# Mutating a minibinder against thioredoxin

The binder covers a patch of thioredoxin where a short helix runs into a loop. The helix presents an asparagine, an acidic aspartate and two isoleucines. The loop adds another asparagine and a hydrophobic stretch in which a phenylalanine sits between two valines.

Target sequence: MKIEILGSGCSKCKELEKRAKEAISRKGLKIDVEHIYDNDKIIERNVFVTPALSIDGKVVVSGRVPSVDELLLLIK

Starting binder, 83 residues: SEKELIDRLEELYNAFKKAGPSEKYFNEIQEVLDKLVEEYPGDKELRRWYEEFQRTNYKEHRRALRIIGHMILRLNELYAARN

Predicted complex (target, then binder):
Amino acid sequence: MKIEILGSGCSKCKELEKRAKEAISRKGLKIDVEHIYDNDKIIERNVFVTPALSIDGKVVVSGRVPSVDELLLLIK
Amino acid sequence: SEKELIDRLEELYNAFKKAGPSEKYFNEIQEVLDKLVEEYPGDKELRRWYEEFQRTNYKEHRRALRIIGHMILRLNELYAARN
Repeated sequence: MKIEILGSGCSKCKELEKRAKEAISRKGLKIDVEHIYDNDKIIERNVFVTPALSIDGKVVVSGRVPSVDELLLLIK
Repeated sequence: SEKELIDRLEELYNAFKKAGPSEKYFNEIQEVLDKLVEEYPGDKELRRWYEEFQRTNYKEHRRALRIIGHMILRLNELYAARN
């Protein structure tokens, strides 16, 4: 399972990364979270509103920072 | 409104991407971009991409898509900051 955070590194992007790592920790998973800052790569994923989170290449949220509880449900 | 124009630009981006080198879609994108850059006249990043777009044409399909994509990302950031 591969989790990616897409965005330019603004405060919302950092918060999403933090919450994603917390959700991974609570599930007892050892998953690397990659942060994609490169706008060319973000555009290639058809993401035009950031921050976004993808799971195995599928964007599951964009334009907001879900709670840790919601992330626990999204990360299967 | 500027939100409607940004939404239209995203629709045109996807249409241009699917259609290949289409002068029609390229020209429609040009018209929308002309209006949107006037909404954010002080943004240097948006202006830089707009100037790059002015140096492209519809036959440079991949390059034009990349530039338009960067502009959409920036426009959404600017819109969110204003609203």

Every structure and outcome here is computed rather than measured, with binding predicted from a model's assessment of the interface.

Two binder helices face the patch. On helix 4, R66 forms a salt bridge with target D40, while H70 hydrogen-bonds to that aspartate and rests against target N39 and I43. Binder I72 touches target F48, and L73 lies among target N39, I42, I43 and F48. Binder N76 hydrogen-bonds to the backbone of target F48 and contacts target V49. From helix 1, Y13 leans on target F48 and K17 hydrogen-bonds to target N46.

All mutations are in the binder. Each mutant is made from, and compared with, the best design so far, called the template.

1. I72F leaves computed binding about the same, and the template stays as it is. The isoleucine on helix 4 lies against target F48, and the phenylalanine does likewise. Two aromatic rings can pack favorably together, but here the larger side chain appears to be accommodated without adding anything.

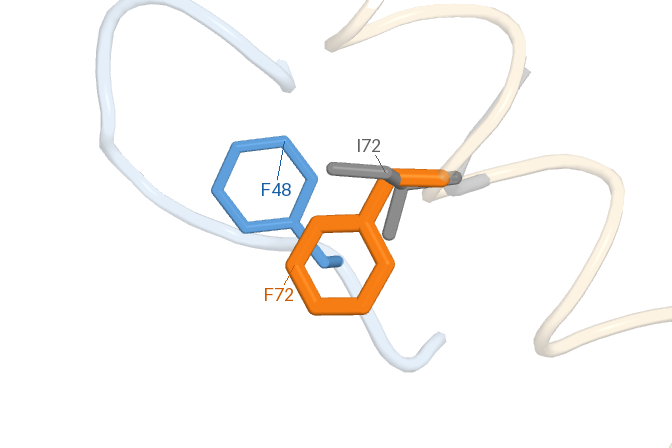
I72F beside target F48, with the old side chain in gray, the new one in orange and the target in blue. In every panel, a dashed line is a polar contact in that particular model; only those that persist from model to model count as bonds in the text.

2. K17P/I72E underperforms the template in silico. Proline on helix 1 gives up the lysine's hydrogen bond to target N46, while glutamate at 72 still reaches target F48. Proline can distort a helix, and a carboxylate is a poor partner for a hydrophobic ring, so either mutation could be responsible.

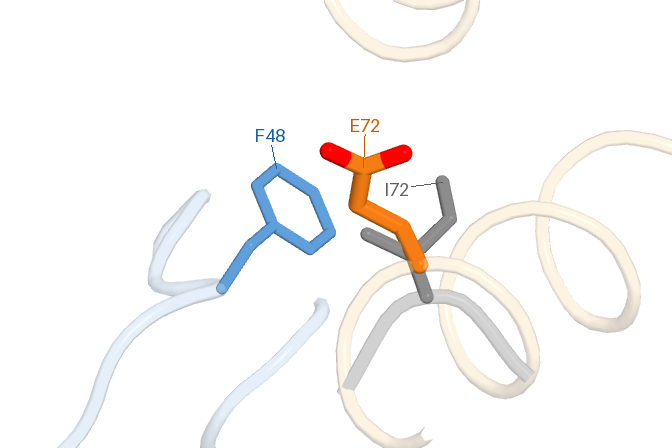
Close-up of I72E with target F48.

3. With R66S/H70N, computed binding goes down. Serine keeps a hydrogen bond to target D40 but cannot replace the salt bridge. Asparagine bonds to target N39, without the histidine's link to D40 or its packing against target I43. Both new residues find polar partners, yet together they seem to hold the target helix less well.

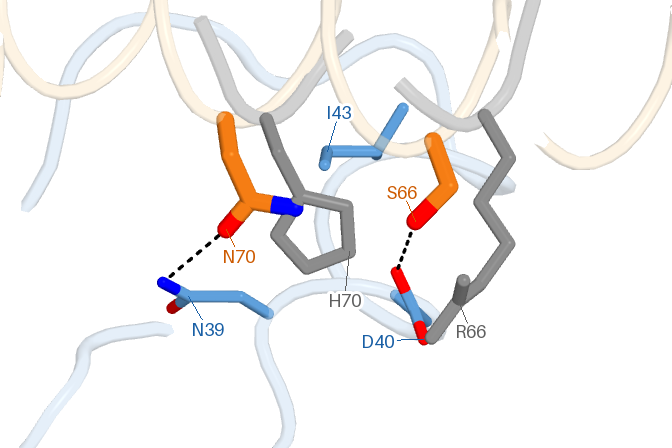
R66S and H70N with target N39, D40 and I43.

4. Computed binding also falls for K17Q/H70Y. Glutamine preserves the hydrogen bond to target N46. Tyrosine lies against target N39, D40 and I43, and hydrogen-bonds to both the side chain and the backbone of D40. These contacts do not explain the decline, a reminder that a well-connected residue need not improve a design.

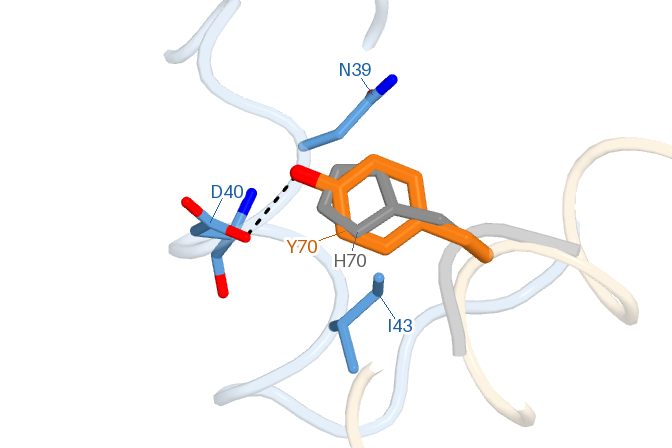
H70Y alongside target N39, D40 and I43.

5. R66Q/L73T underperforms by a wide margin in silico. The model cannot place this binder reliably, so there are no new contacts to read. Glutamine removes the charge that paired with target D40, and threonine puts a smaller, partly polar group where leucine met target I42, I43 and F48. Both losses may contribute.

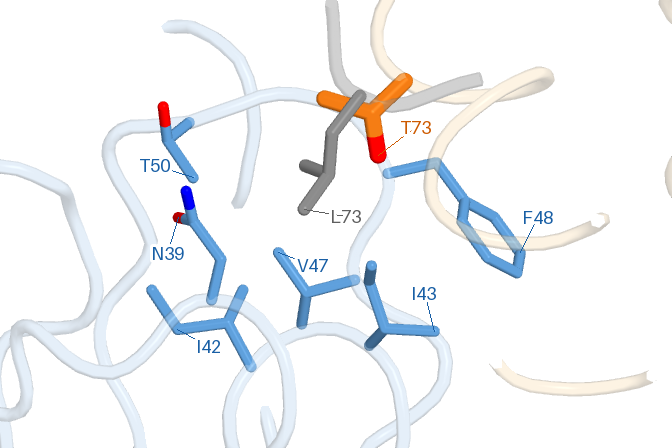
L73T among target N39, I42, I43, V47, F48 and T50.

6. R66P lowers computed binding. The salt bridge and packing with target D40 disappear, and the proline only grazes target I43. Losing the charge pair is a plausible cause, although proline also lacks the backbone NH used in helical hydrogen bonding and may disturb helix 4.

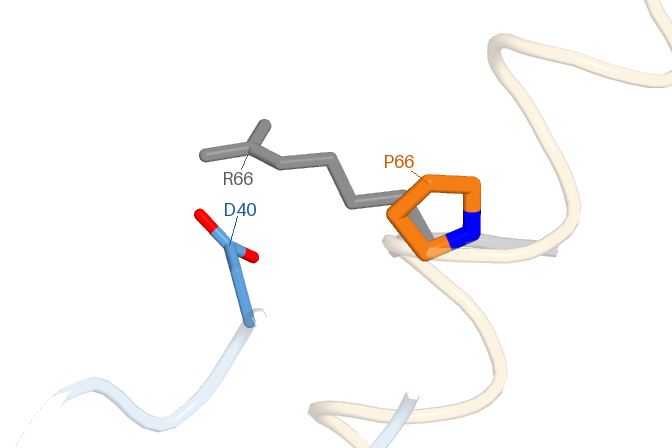
Close-up of R66P with target D40.

7. G69M sends computed binding sharply down. The glycine on helix 4 makes only glancing contact with target I43 and F48, and the mutant has no dependable bound arrangement. A likely reading is that having no side chain here lets the helix approach the target closely, leaving no room for methionine.

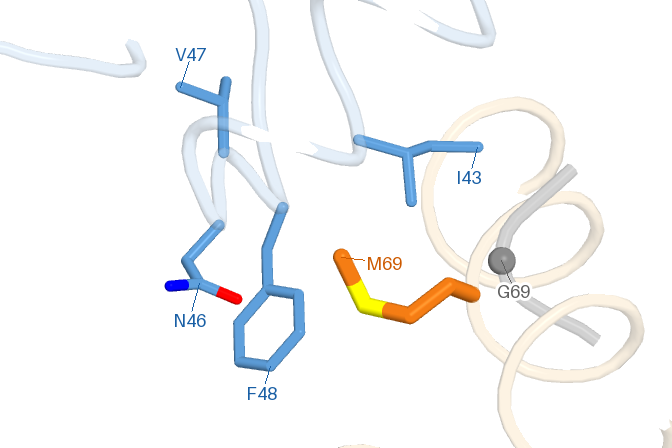
G69M with target I43, N46, V47 and F48.

8. The double mutant R66Y/E77K greatly underperforms in silico, and its placement on the target is uncertain. Tyrosine cannot reproduce the arginine's salt bridge with target D40. E77K reverses a charge farther along helix 4, where the glutamate only brushes target S8. The old contacts make position 66 the likelier cause, but the two effects are not separated.

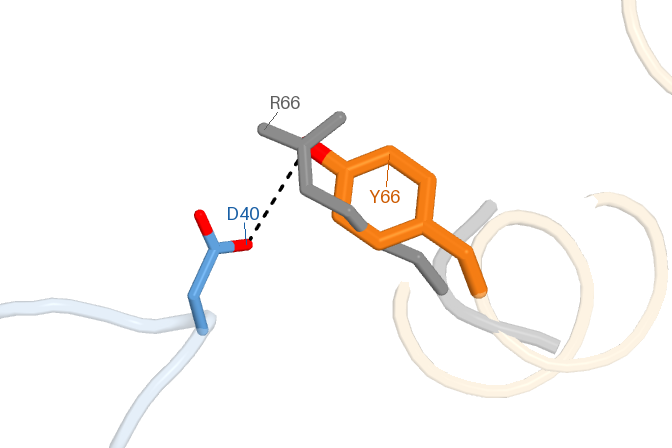
R66Y beside target D40.

9. With L73I, computed binding drops. Isoleucine retains contact with target N39, I43 and F48 but no longer reaches target I42. The two side chains have the same size and similar hydrophobicity, so shape is the probable explanation: isoleucine branches nearer the backbone and fills the space differently.

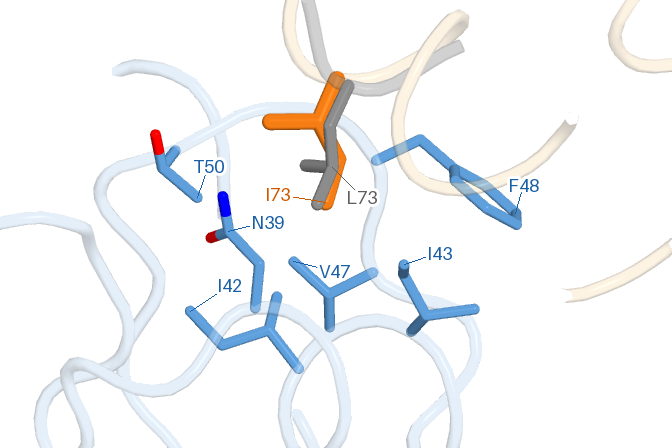
L73I with target N39, I42, I43, V47, F48 and T50.

10. N76D brings a large fall in computed binding, and the model finds no convincing way to dock it. The asparagine hydrogen-bonds to the backbone of target F48 and rests on target V49. Aspartate has nearly the same shape, but is charged and lacks the amide's donor group. If the original partner is the backbone carbonyl, a hydrogen bond gives way to repulsion between oxygens.

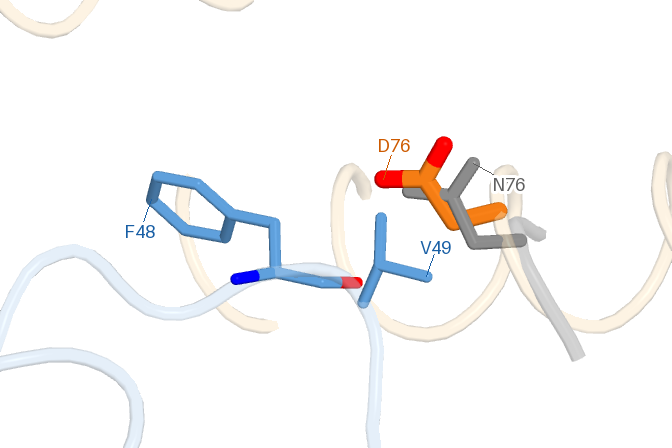
N76D next to target F48 and V49.

11. H70F underperforms the template in silico. The phenyl ring sits against target N39, D40 and I43, covering much the same surface as histidine, but it cannot hydrogen-bond to D40. Packing alone appears to do only part of the histidine's job beside this acidic residue.

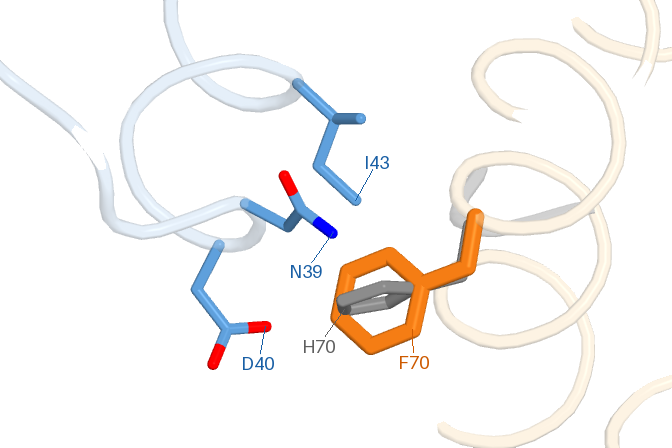
H70F with target N39, D40 and I43.

12. For H70S, computed binding goes down steeply, and no reliable complex emerges. Serine can form hydrogen bonds, but is probably too short to reach target D40 while also covering target N39 and I43. The milder loss with phenylalanine suggests that filling this space matters.

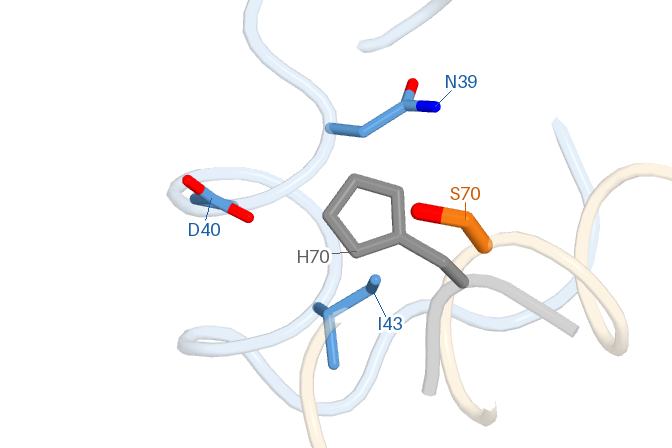
Close-up of H70S with target N39, D40 and I43.

13. R66H underperforms severely in silico. Histidine, shorter than arginine and mostly uncharged at neutral pH, hardly reaches target D40 and forms no salt bridge. That fits a preference for a long, positive side chain. The contacts do not explain why histidine costs more than proline, which also loses the bridge.

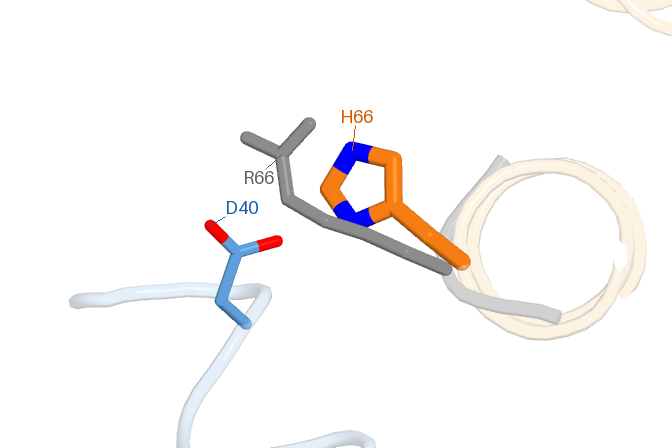
R66H alongside target D40.

14. E10V/G69K takes computed binding far below the template's, with no trustworthy bound structure. Binder E10, on helix 1, only skims target F48 in the template, as G69 does target I43 and F48. Lysine at 69 may crowd the interface, as suspected for methionine, although a contribution from the valine cannot be excluded.

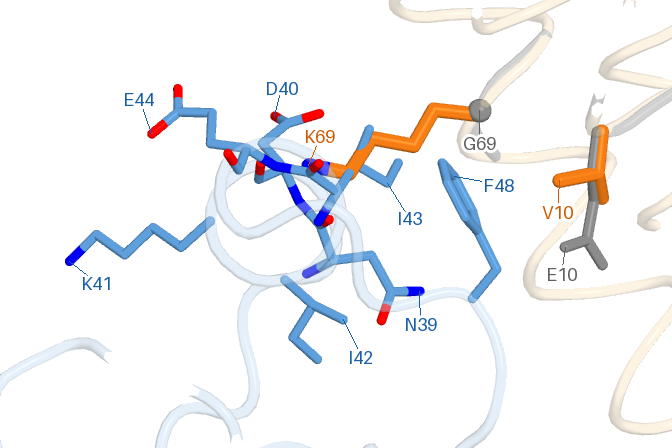
E10V and G69K laid onto the template's pose, with target N39 through E44 and F48.

15. Computed binding declines with L73Q. Glutamine stays against target I43 and F48 and hydrogen-bonds to target N39 and the backbone of target V47, but loses touch with target I42. Elsewhere, binder K17 gains a bond to the backbone of target E44, while binder N76 loses its bond to the F48 backbone. The new polar contacts apparently do not repay what is lost.

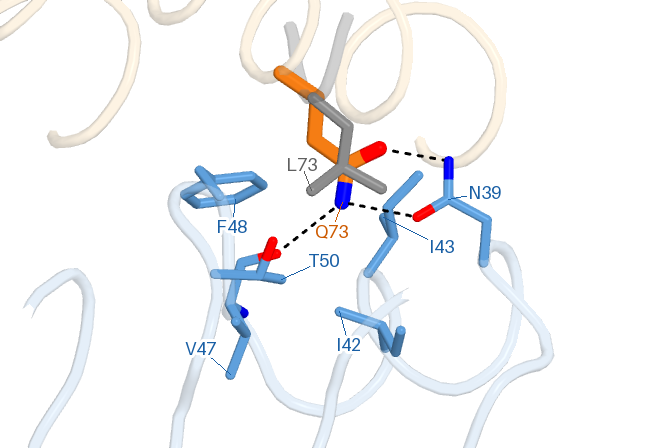
L73Q among target N39, I42, I43, V47, F48 and T50.

16. R66Y/E77Q heavily underperforms in silico, and the model cannot settle its position on the target. Residue 77, near target S8, now becomes neutral instead of positive, yet the outcome resembles that of mutant 8. This points toward the shared tyrosine and the lost pairing with target D40, though R66Y is not tested alone.

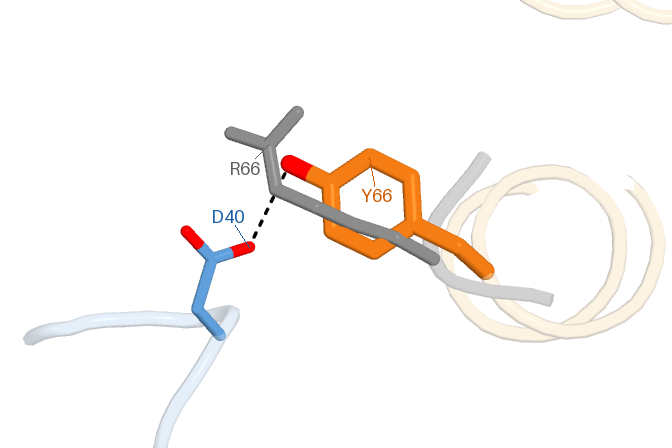
Close-up of R66Y with target D40.

17. H70V cuts computed binding drastically, leaving no credible model of the complex. Valine offers neither a hydrogen bond to target D40 nor a ring to lay over target N39 and I43. As with serine, a short side chain seems unable to span the gap, whether polar or hydrophobic.

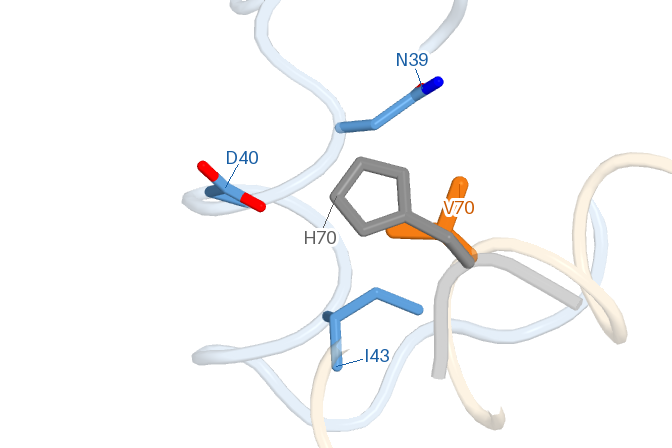
H70V beside target N39, D40 and I43.

18. L5A/N14Q outperforms the template in silico, and both helix 1 mutations are carried forward. Position 5 has no lasting target contact as either leucine or alanine. At 14, asparagine scarcely reaches target N46, whereas glutamine, one methylene longer, hydrogen-bonds to it. The extra reach is a plausible source of the gain, but an indirect effect of L5A remains possible.

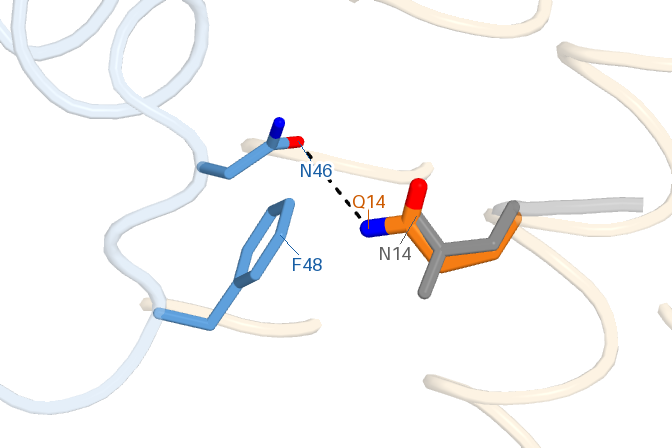
N14Q with target N46 and F48.

19. Adding I72L to the new template makes computed binding go up, and the mutation is kept. Both isoleucine and leucine lie against target F48, so the contacts alone do not explain the gain. Leucine may fit the ring better, and it generally favors a helix more than either isoleucine or the phenylalanine tried earlier.

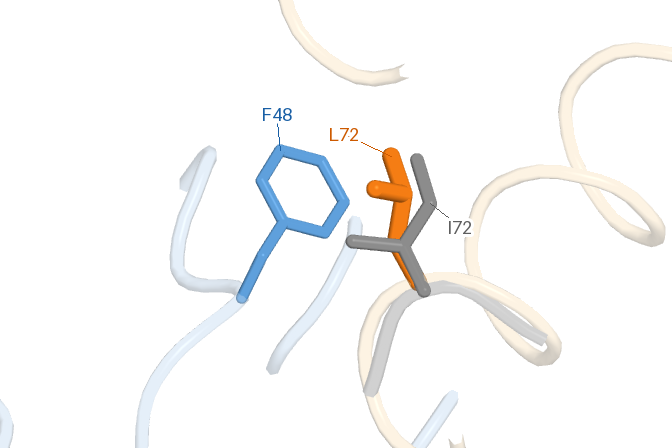
I72L next to target F48.

The best design overall is mutant 19, which carries L5A/N14Q/I72L and far outperforms the starting binder in silico. Its interface is predicted with confidence. The original contacts remain, binder Q14 adds its hydrogen bond to target N46, and binder E10 now rests against target F48.

Final sequence: SEKEAIDRLEELYQAFKKAGPSEKYFNEIQEVLDKLVEEYPGDKELRRWYEEFQRTNYKEHRRALRIIGHMLLRLNELYAARN

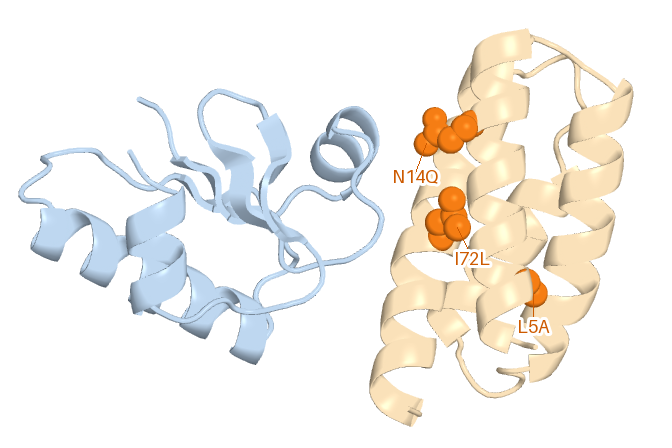
The final complex, with the target in pale blue, the binder in pale orange and the side chains that differ from the start as orange spheres.

The predictions favor a binder that covers thioredoxin's hydrophobic patch with well-fitted side chains and meets the polar groups around it. Helix 4 carries most of the interface. Leucine is preferred at 73, where it reaches target I42 as well as I43 and F48, and at 72, against F48. Target D40 is best served by a long, positive arginine at 66 and by a histidine at 70 that both packs and hydrogen-bonds. Position 76 favors a neutral amide facing the backbone of the target loop, and 69 is best left as glycine.

On helix 1, the favored design places E10 and Y13 against target F48, although Y13 is never varied. Long polar side chains at 14 and 17 reach target N46, with the caveat that Q14 is tested only together with A5.

The predictions argue against removing the positive charge at 66, adding bulk at 69, using short side chains at 70, placing polar or beta-branched residues at 73, or putting an acid at 76. They also favor treating small substitutions with care: leucine outperforms its isomer isoleucine in silico at both 72 and 73, whereas extra hydrogen bonds from glutamine at 73 do not make up for losing the leucine.